User: What surface does this antibody Fv cover on its target, a DUF86 domain-containing protein?

Target: MTQLDNVDKIVLRLDKLKEFVKELKTYQNTTKEELEEDFKTAAMVDRFLELACESVLDISRLVVTDQRLKIPEDSKGYISALGKAGILEEKFAEEFSKIAGFRNILVHMYLDIDYGEVADKINNKLGDFEKFSQQIAKFYELRAKN

Starting Fv: VH: QVQLQESGPGLVKPSETLSLTCTVSGFPVSESSWHWVRQAPGKGLEWLGVITFIERTHYNTPFTSRLTISVDTSKNQFSLKLSSVTAADTAVYYCARLFPILDVHWGQGTLVTVSS VL: EIVLTQSPDFQSVTPKEKVTITCRASQSVGTDLHWYQQKPDQSPKLLIKHASILESGIPSRFSGSGSGTDFTLTINSLEAEDAATYYCQQDDEYPFTFGQGTKLEIK

Co-folded model of the target and the binder:
């Protein structure tokens, strides 16, 4: 009871990811041009996207450890490993693993941020974060029932 | 709109079990994590524990041997049982949803007095 | 377990003055630090989330800052209605913990 196991850490991060996605949804319908012209809005969207991407990567690392999967060579590989293990749908995991590169741009390369891609993410791709959450939660719910 | 309402006896005898229920309206109890927090008269807030949306529990260290949190999806409720109570367990008990951005909700709180 | 230590425990303040309350965590919580206001016989009310983000409906005289281990809640130009007890709370890891509280009174 005094030690937090990997499942408890995963569940806490899933709750946080849901929170970040919910906040990002309040910015839906924001255009590339609005993001380029309103630095306050862009800063909030960039920050919540960064937090959402980092949550996905943190959860993926925790699941790899919890399930004793082979540790991959890079952050992108953590998401792909979940696909290969059948925890995520494999085609989805391959495409979604690209958020590792996107997160790096948000954190380290702020002058290179493509607000066309940011707009696309908040308007068209928030469902991918929800799909990730649902598959991880489903995997652990099935195990919890036994 | 999510609403939480505590219910249960306001008076419990020492050595018995304190039992409270939180009724959740406006949101499926199965789709969130739910918390219990208490506050002794004149004292600060004390986090007791959580039942997660995958029905795992985590209890604050002093309560691990005495506390049970459970969920009843058919009634859209979650519950607290605290065994072997003493006067030190007299407090206002809150049920809560602790989403820190937009959906933090607290029940109104219910005072439970432990007395002979 | 992450211990949150608030300062001061109590402060009596003249209206319209600036008030600063601090919260120090025993280990880094990143920005997973939140501030609540509680008036007598009421449930806690969320003021500040993620260290610095003002909750909807909260007056702009409230602000928060900090990250890691050191956090500050600021009330610019205190109003009579701000007399309450203030708590910091972390949700970086279980168990969630609260600071011991800071009681503000109005002179």
């Amino acid at each position: 009871m005094t030690q937090l196991d990997n499942v408890d850490k995963i569940v806490l991060r899933l709750d946080k990811l849901k929170e970040f996605v919910k906040e990002l949804k309040t910015y839906q319908n924001t255009t590339k041009e609005e993001l380029e012209e309103d630095f306050k809005t862009a800063a909030m969207v960039d920050r919540f996207l960064e937090l959402a991407c980092e949550s996905v990567l943190d959860i993926s690392r925790l699941v790899v450890t919890d399930q004793r999967l082979k540790i991959p060579e890079d952050s992108k590989g953590y998401i792909s490993a979940l696909g290969k293990a059948g925890i995520l749908e494999e085609k989805f995991a391959e495409e979604f693993s690209k958020i590792a590169g996107f997160r790096n741009i948000l954190v380290h390369m702020y002058l290179d941020i493509d607000y066309g891609e940011v707009a696309d993410k908040i308007n068209n791709k928030l469902g991918d974060f929800e799909k990730f959450s649902q598959q991880i939660a489903k995997f652990y719910e099935l195990r919890a029932k036994n | 709109q999510v609403q939480l309402q505590e219910s249960g006896p306001g008076l419990v005898k020492p050595s018995e079990t304190l039992s409270l229920t939180c009724t959740v309206s406006g949101f499926p109890v199965s789709e969130s994590s739910w918390h219990w927090v208490r506050q002794a008269p004149g004292k600060g807030l004390e986090w007791l524990g959580v039942i997660t949306f995958i029905e795992r529990t985590h209890y604050n260290t002093p309560f691990t041997s005495r506390l049970t949190i459970s969920v009843d999806t058919s009634k859209n409720q979650f519950s607290l049982k605290l065994s072997s109570v003493t006067a030190a367990d007299t407090a206002v008990y809150y049920c809560a949803r602790l989403f820190p951005i937009l959906d933090v909700h607290w029940g109104q709180g219910t005072l439970v007095t432990v007395s002979s | 377990e992450i211990v949150l230590t608030q300062s001061p425990d109590f402060q009596s303040v003249t209206p319209k003055e600036k008030v600063t309350i601090t919260c120090r965590a025993s280990q880094s919580v990143g920005t997973d630090l939140h501030w609540y206001q509680q008036k007598p016989d009421q449930s806690p009310k969320l003021l500040i989330k993620h260290a610095s983000i003002l909750e909807s409906g909260i007056p702009s005289r409230f602000s928060g800052s900090g990250s890691g281990t050191d956090f500050t809640l600021t009330i610019n130009s205190l109003e009579a209605e701000d007399a309450a007890t203030y708590y910091c709370q972390q949700d970086d890891e279980y168990p969630f913990t609260f600071g011991q509280g800071t009681k503000l009174e109005i002179k």

Advisor: It covers a mostly helical face, where the target's hydrophobic V11, L12, F20 and F48 lie among acidic D5, D8, D15 and E19 and basic R13, K16, K18 and K22. Numbering runs sequentially along each chain rather than following an antibody scheme. All structures and binding changes here come from a model's assessment of each variant's interface, not from measurement.

User: What happens with heavy-chain R to P at position 56 and F to H at position 99?

Advisor: This design is predicted to bind far worse than the start. Heavy-chain R56 in CDR-H2 forms salt bridges with target D5 and D8, which proline cannot do, while F99 in CDR-H3 only grazes target D15. The variant cannot be placed reliably, and neither mutation can be blamed alone.

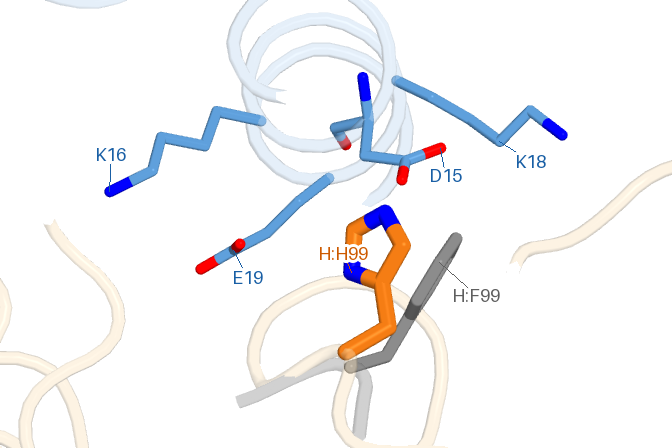
Heavy-chain F to H at position 99 on the earlier pose, with the old side chain gray, the new orange, and target D15, K16, K18 and E19 blue. Here and below, any dashes link polar atoms that lie close in one sampled model; a bond that most other predictions lack is treated as absent in the text.

User: And heavy-chain T to G at position 52?

Advisor: The calculation disfavors it relative to the start. This CDR-H2 threonine rests against target V11. Glycine removes that side chain and may loosen the loop, though the resulting pose is uncertain.

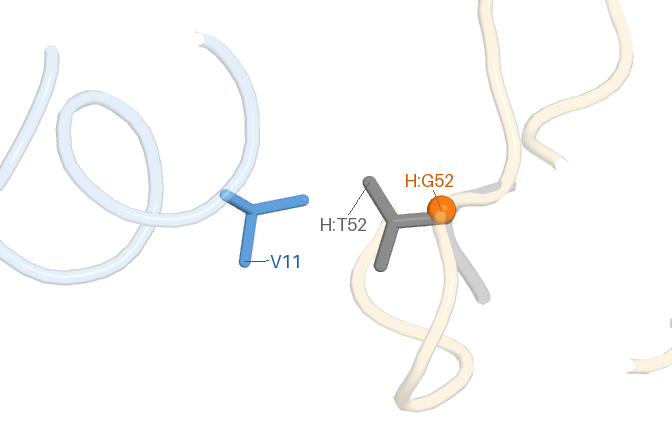
Heavy-chain T to G at position 52, overlaid on the earlier pose beside target V11.

User: What about heavy-chain P to S at position 28?

Advisor: It is expected to enhance affinity, and this design becomes the running best. Neither residue at this CDR-H1 position touches the target consistently, so direct contacts do not explain the gain. Serine might let the loop settle differently.

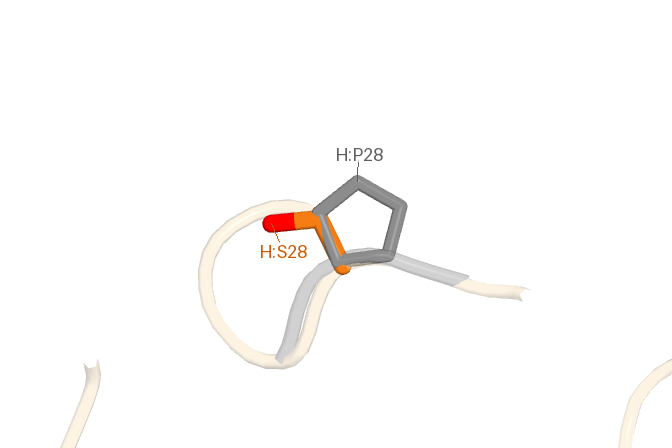
Heavy-chain P to S at position 28, with the old binder on the new pose and no target residue nearby.

User: Suppose we add heavy-chain I to T at position 54 and light-chain D to Y at position 92?

Advisor: The pair is computed to be unfavorable against the running best. The antibody sits differently: in CDR-L3, D92's salt bridge and backbone hydrogen bond with target R13 give way to tyrosine contacts with target K25 and E130. In CDR-H2, I54 lies against target L142, whereas threonine only brushes target F20. Losing the charge pair may contribute.

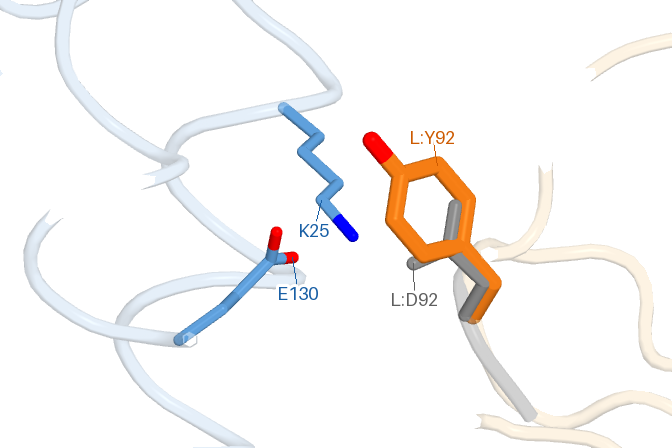
Light-chain D to Y at position 92 near target K25 and E130, with the old binder on the new pose.

User: How about heavy-chain F to V at position 99 with light-chain H to I at position 50?

Advisor: This design is predicted to bind better, so both mutations join heavy-chain S28 in the running best. Heavy-chain F99 lies against target L12, D15 and K16, while valine meets D15 and E19. In CDR-L2, isoleucine gives up histidine's hydrogen bonds with target E19 and R47 and only skims F20, R47, F48 and L51. Heavy-chain I54 also gains contact with target E141. The new side chains may let the loops seat better, but their contributions cannot be separated.

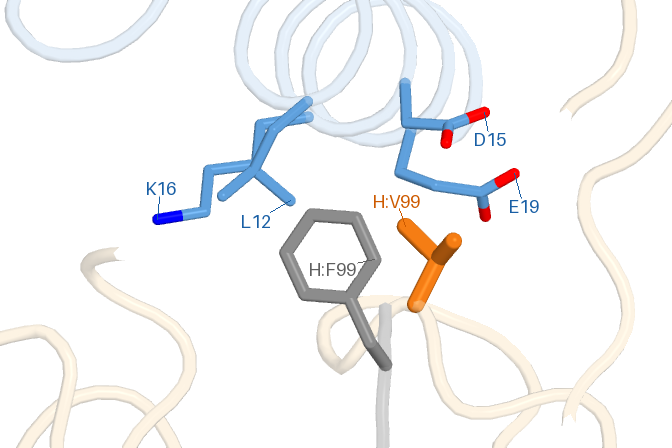
Heavy-chain F to V at position 99 among target L12, D15, K16 and E19.

User: What does heavy-chain F to N at position 53 do?

Advisor: It is expected to reduce affinity sharply. The CDR-H2 phenylalanine covers target V11, L14, D15 and A137, a largely nonpolar patch that a small polar amide probably cannot fill. No dependable pose emerges for the variant.

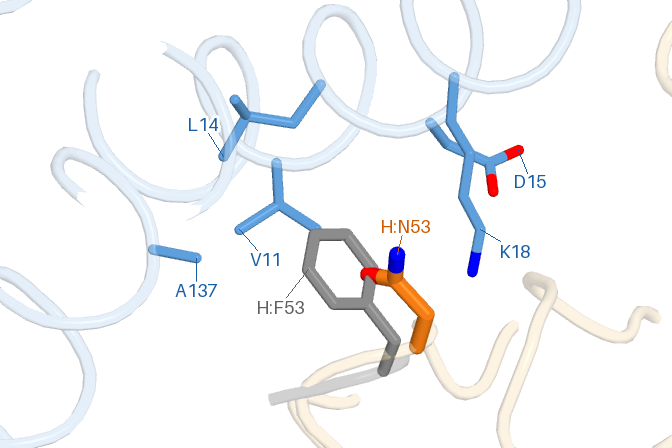
Heavy-chain F to N at position 53 with target V11, L14, D15, K18 and A137.

User: And light-chain D to G at position 32?

Advisor: Predicted binding is worse than for the running best. This CDR-L1 aspartate forms a salt bridge with target K16, whereas glycine makes no lasting contact, suggesting that the charge pair is useful. Heavy-chain R56 also loses its packing against target V7.

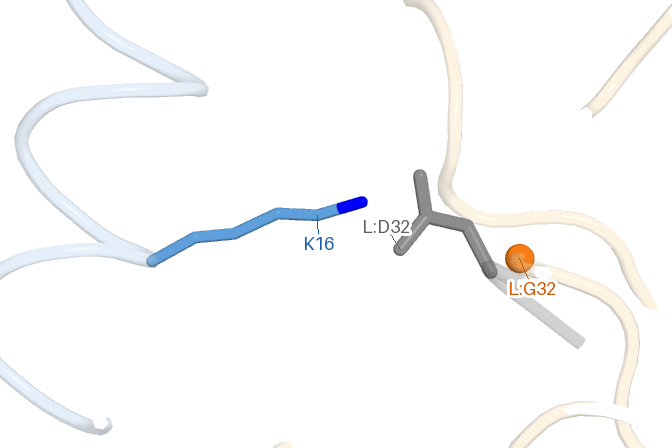
Light-chain D to G at position 32 beside target K16.

User: What if the heavy chain changes from R to E at position 56?

Advisor: Computed affinity is essentially unchanged, and the running best keeps arginine. Heavy-chain R56 touches target V7 and pairs with D8. With glutamate, the antibody adopts another pose that puts this side chain against the similarly charged target E23. These contacts do not explain why the reversal is tolerated.

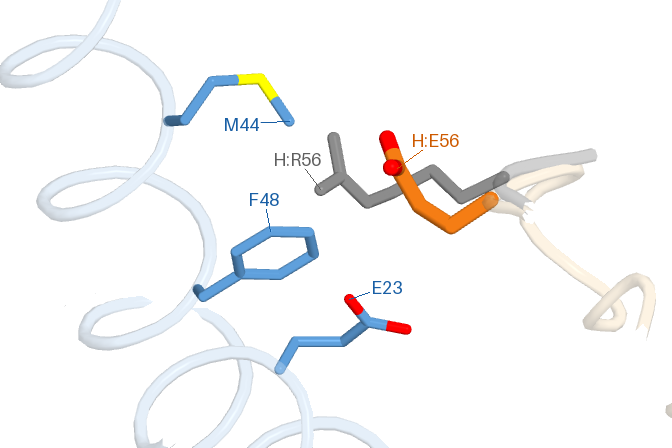
Heavy-chain R to E at position 56 near target E23, M44 and F48, with the old binder on the new pose.

User: How does heavy-chain F to W at position 53 fare?

Advisor: It is strongly disfavored by the calculation. Tryptophan leans on target K18 instead of the V11, L14, D15 and A137 patch, and neighboring heavy-chain I54 loses target E141. Together with the asparagine result, this suggests that the site needs phenylalanine's size as well as its nonpolar character.

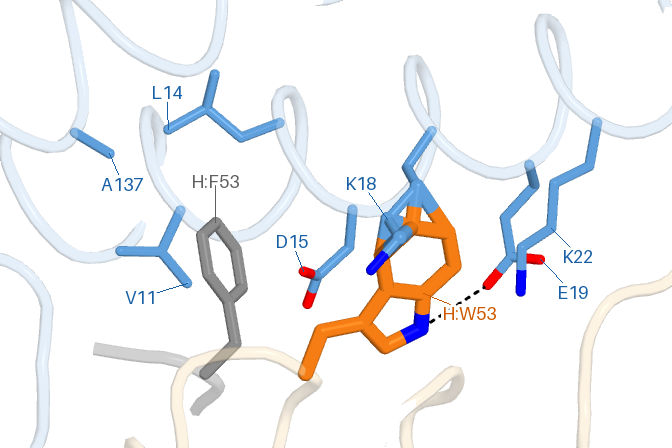
Heavy-chain F to W at position 53 amid target residues including V11, L14, D15 and K18.

User: What about heavy-chain S to G at position 33 plus R to W at position 56?

Advisor: A large drop in affinity is expected. Glycine lacks the hydroxyl of CDR-H1 S33, which hydrogen-bonds to target D15, and tryptophan cannot reproduce arginine's salt bridge with target D8. Either loss could matter, but the new pose is too uncertain to interpret.

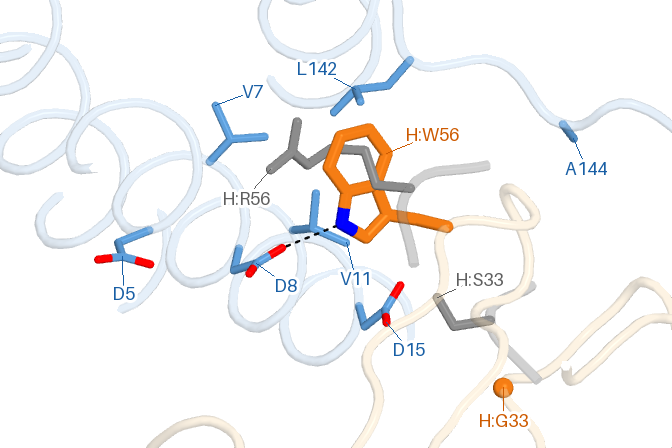
Heavy-chain S to G at position 33 and R to W at position 56, with target residues including V7, D8 and D15.

User: And heavy-chain S to E at position 33 with light-chain D to M at position 32?

Advisor: This combination is computed to be highly unfavorable. Glutamate replaces the hydrogen bond to target D15 with a nearby negative charge, while methionine lies against target K16 and F20 without aspartate's salt bridge. CDR-H2 also loses some packing against target V11, L14 and E141. Poorer charge matching at both sites is a plausible cause.

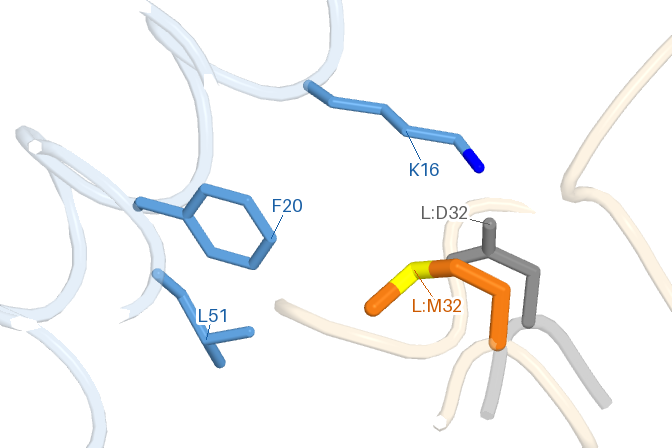
Light-chain D to M at position 32 with target K16, F20 and L51.

User: What comes of light-chain D to E at position 91?

Advisor: The design is predicted to bind worse. This CDR-L3 residue keeps its backbone hydrogen bond with target K16 but loses the salt bridge. The charge is the same, so glutamate's extra methylene probably misplaces the carboxylate.

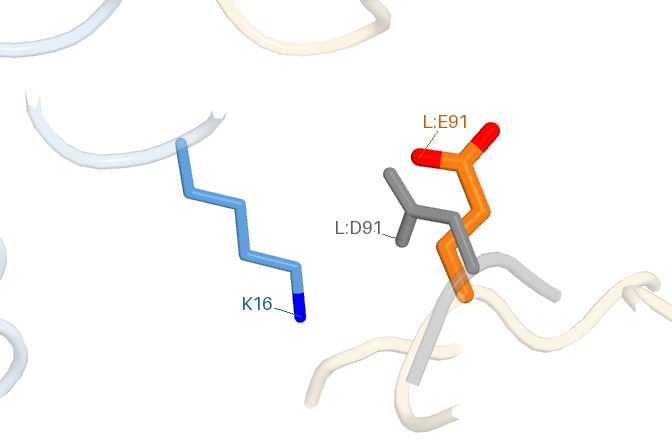
Light-chain D to E at position 91 beside target K16.

User: Consider heavy-chain R to Y at position 56 with light-chain Y to L at position 94.

Advisor: The calculation heavily disfavors them. Heavy-chain Y56 lies along target V7, D8 and V11, with a hydrogen bond to D8 replacing the salt bridge. In CDR-L3, Y94 contacts target L12, but leucine meets the charged D8 instead, seemingly a poorer match. Heavy-chain I54 also loses target V11. A new salt bridge between heavy-chain E31 and target K18 apparently does not compensate.

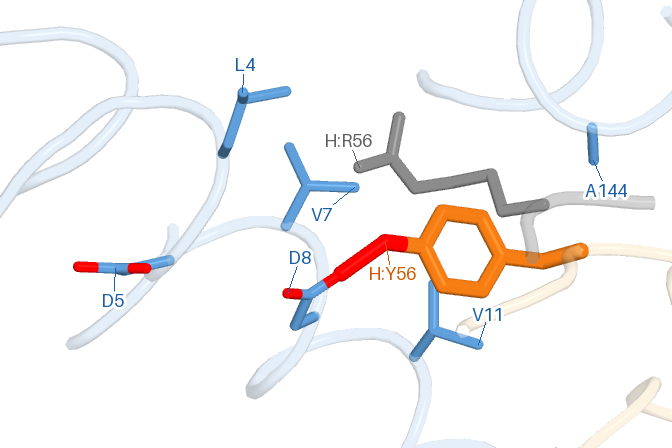
Heavy-chain R to Y at position 56 near target residues including V7, D8 and V11.

User: What about heavy-chain S to P at position 32 and I to S at position 54?

Advisor: Much worse binding is predicted. Heavy-chain I54 nestles against target V11, Y140 and E141, contacts that serine loses. In CDR-H1, S32 has no stable contact and proline scarcely reaches target E19, while neighboring heavy-chain S33 loses its hydrogen bond to target D15. Lost packing, a distorted loop or both could be responsible.

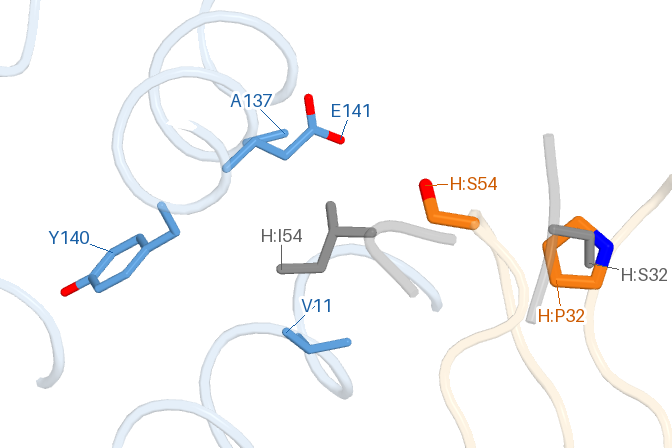
Heavy-chain I to S at position 54 and S to P at position 32, with target V11, A137, Y140 and E141.

User: And heavy-chain S to Y at position 32?

Advisor: That mutation is computed to be favorable and is carried into the running best. Where serine makes no regular contact, tyrosine lightly touches target E19 and K22. It may fill space at the interface, although such faint contacts explain little.

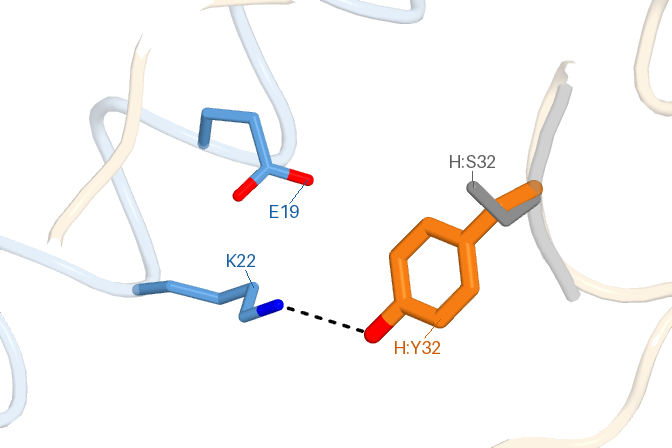
Heavy-chain S to Y at position 32 near target E19 and K22.

User: How about heavy-chain R to S at position 56?

Advisor: It is expected to reduce affinity. In the running best, arginine pairs with target D5 and D8 and touches V7. Serine instead hydrogen-bonds to target E23 in a different pose. Since glutamate is tolerated here in an earlier design, lost positive charge is unlikely to be the whole explanation.

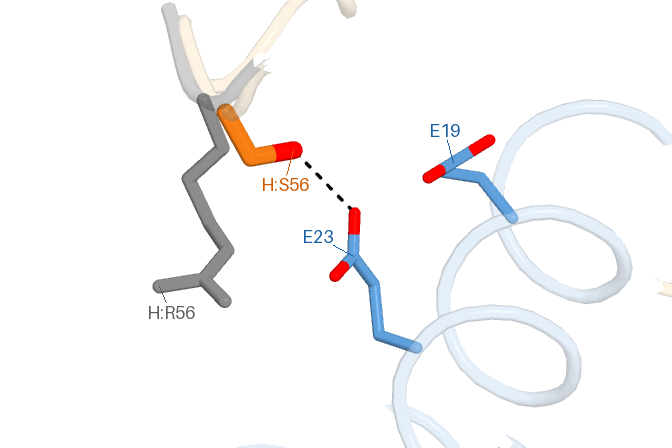
Heavy-chain R to S at position 56 near target E19 and E23, with the old binder on the new pose.

User: What happens with light-chain I to L at position 50 and Y to T at position 94?

Advisor: This design is disfavored by the calculation. Light-chain position 50 trades packing against target L51 for F48 and a backbone hydrogen bond with R47. Light-chain S52 also gains a hydrogen bond to target R47. Threonine, however, only grazes target L4 and L12, and losing tyrosine's fuller contact with L12 may outweigh those additions.

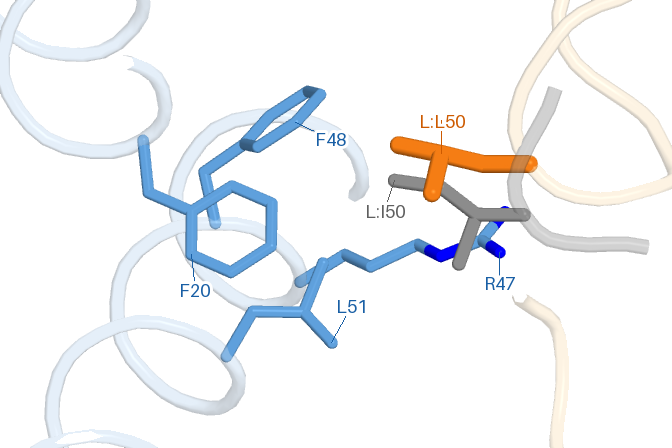
Light-chain I to L at position 50 among target F20, R47, F48 and L51.

User: Which design is best overall?

Advisor: It combines heavy-chain P to S at position 28, S to Y at position 32 and F to V at position 99 with light-chain H to I at position 50. It is predicted to bind far better than the start, with a confidently modelled interface.

Final Fv: VH: QVQLQESGPGLVKPSETLSLTCTVSGFSVSEYSWHWVRQAPGKGLEWLGVITFIERTHYNTPFTSRLTISVDTSKNQFSLKLSSVTAADTAVYYCARLVPILDVHWGQGTLVTVSS VL: EIVLTQSPDFQSVTPKEKVTITCRASQSVGTDLHWYQQKPDQSPKLLIKIASILESGIPSRFSGSGSGTDFTLTINSLEAEDAATYYCQQDDEYPFTFGQGTKLEIK

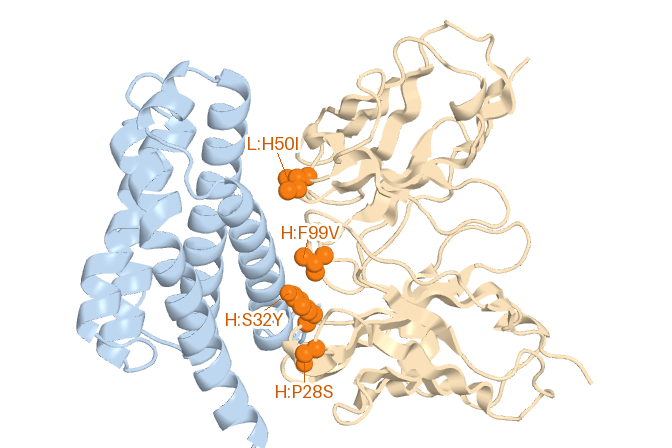
The whole final complex, with the target pale blue, the binder pale orange and the mutated side chains as orange spheres.

User: So what does this target want from a binder?

Advisor: The predictions favor close packing around target V11, from heavy-chain T52 and especially F53, and light-chain aspartates at 32 and 91 paired with target K16. They also favor serine over proline at heavy-chain 28 and tyrosine at heavy-chain 32. Heavy-chain R56 suits target D5 and D8, although glutamate fares similarly in another pose.

Paired mutations give more tentative support to a small hydrogen-bond donor at heavy-chain 33 facing target D15, an acid at light-chain 92 facing target R13, and an aromatic at light-chain 94 over target L12. The same holds for branched nonpolar residues at heavy-chain 54 and 99 and light-chain 50.

The calculations argue against a small polar or oversized residue at heavy-chain 53, glycine at heavy-chain 52, removing or lengthening the acids around target K16, and probably placing a negative charge beside target D15.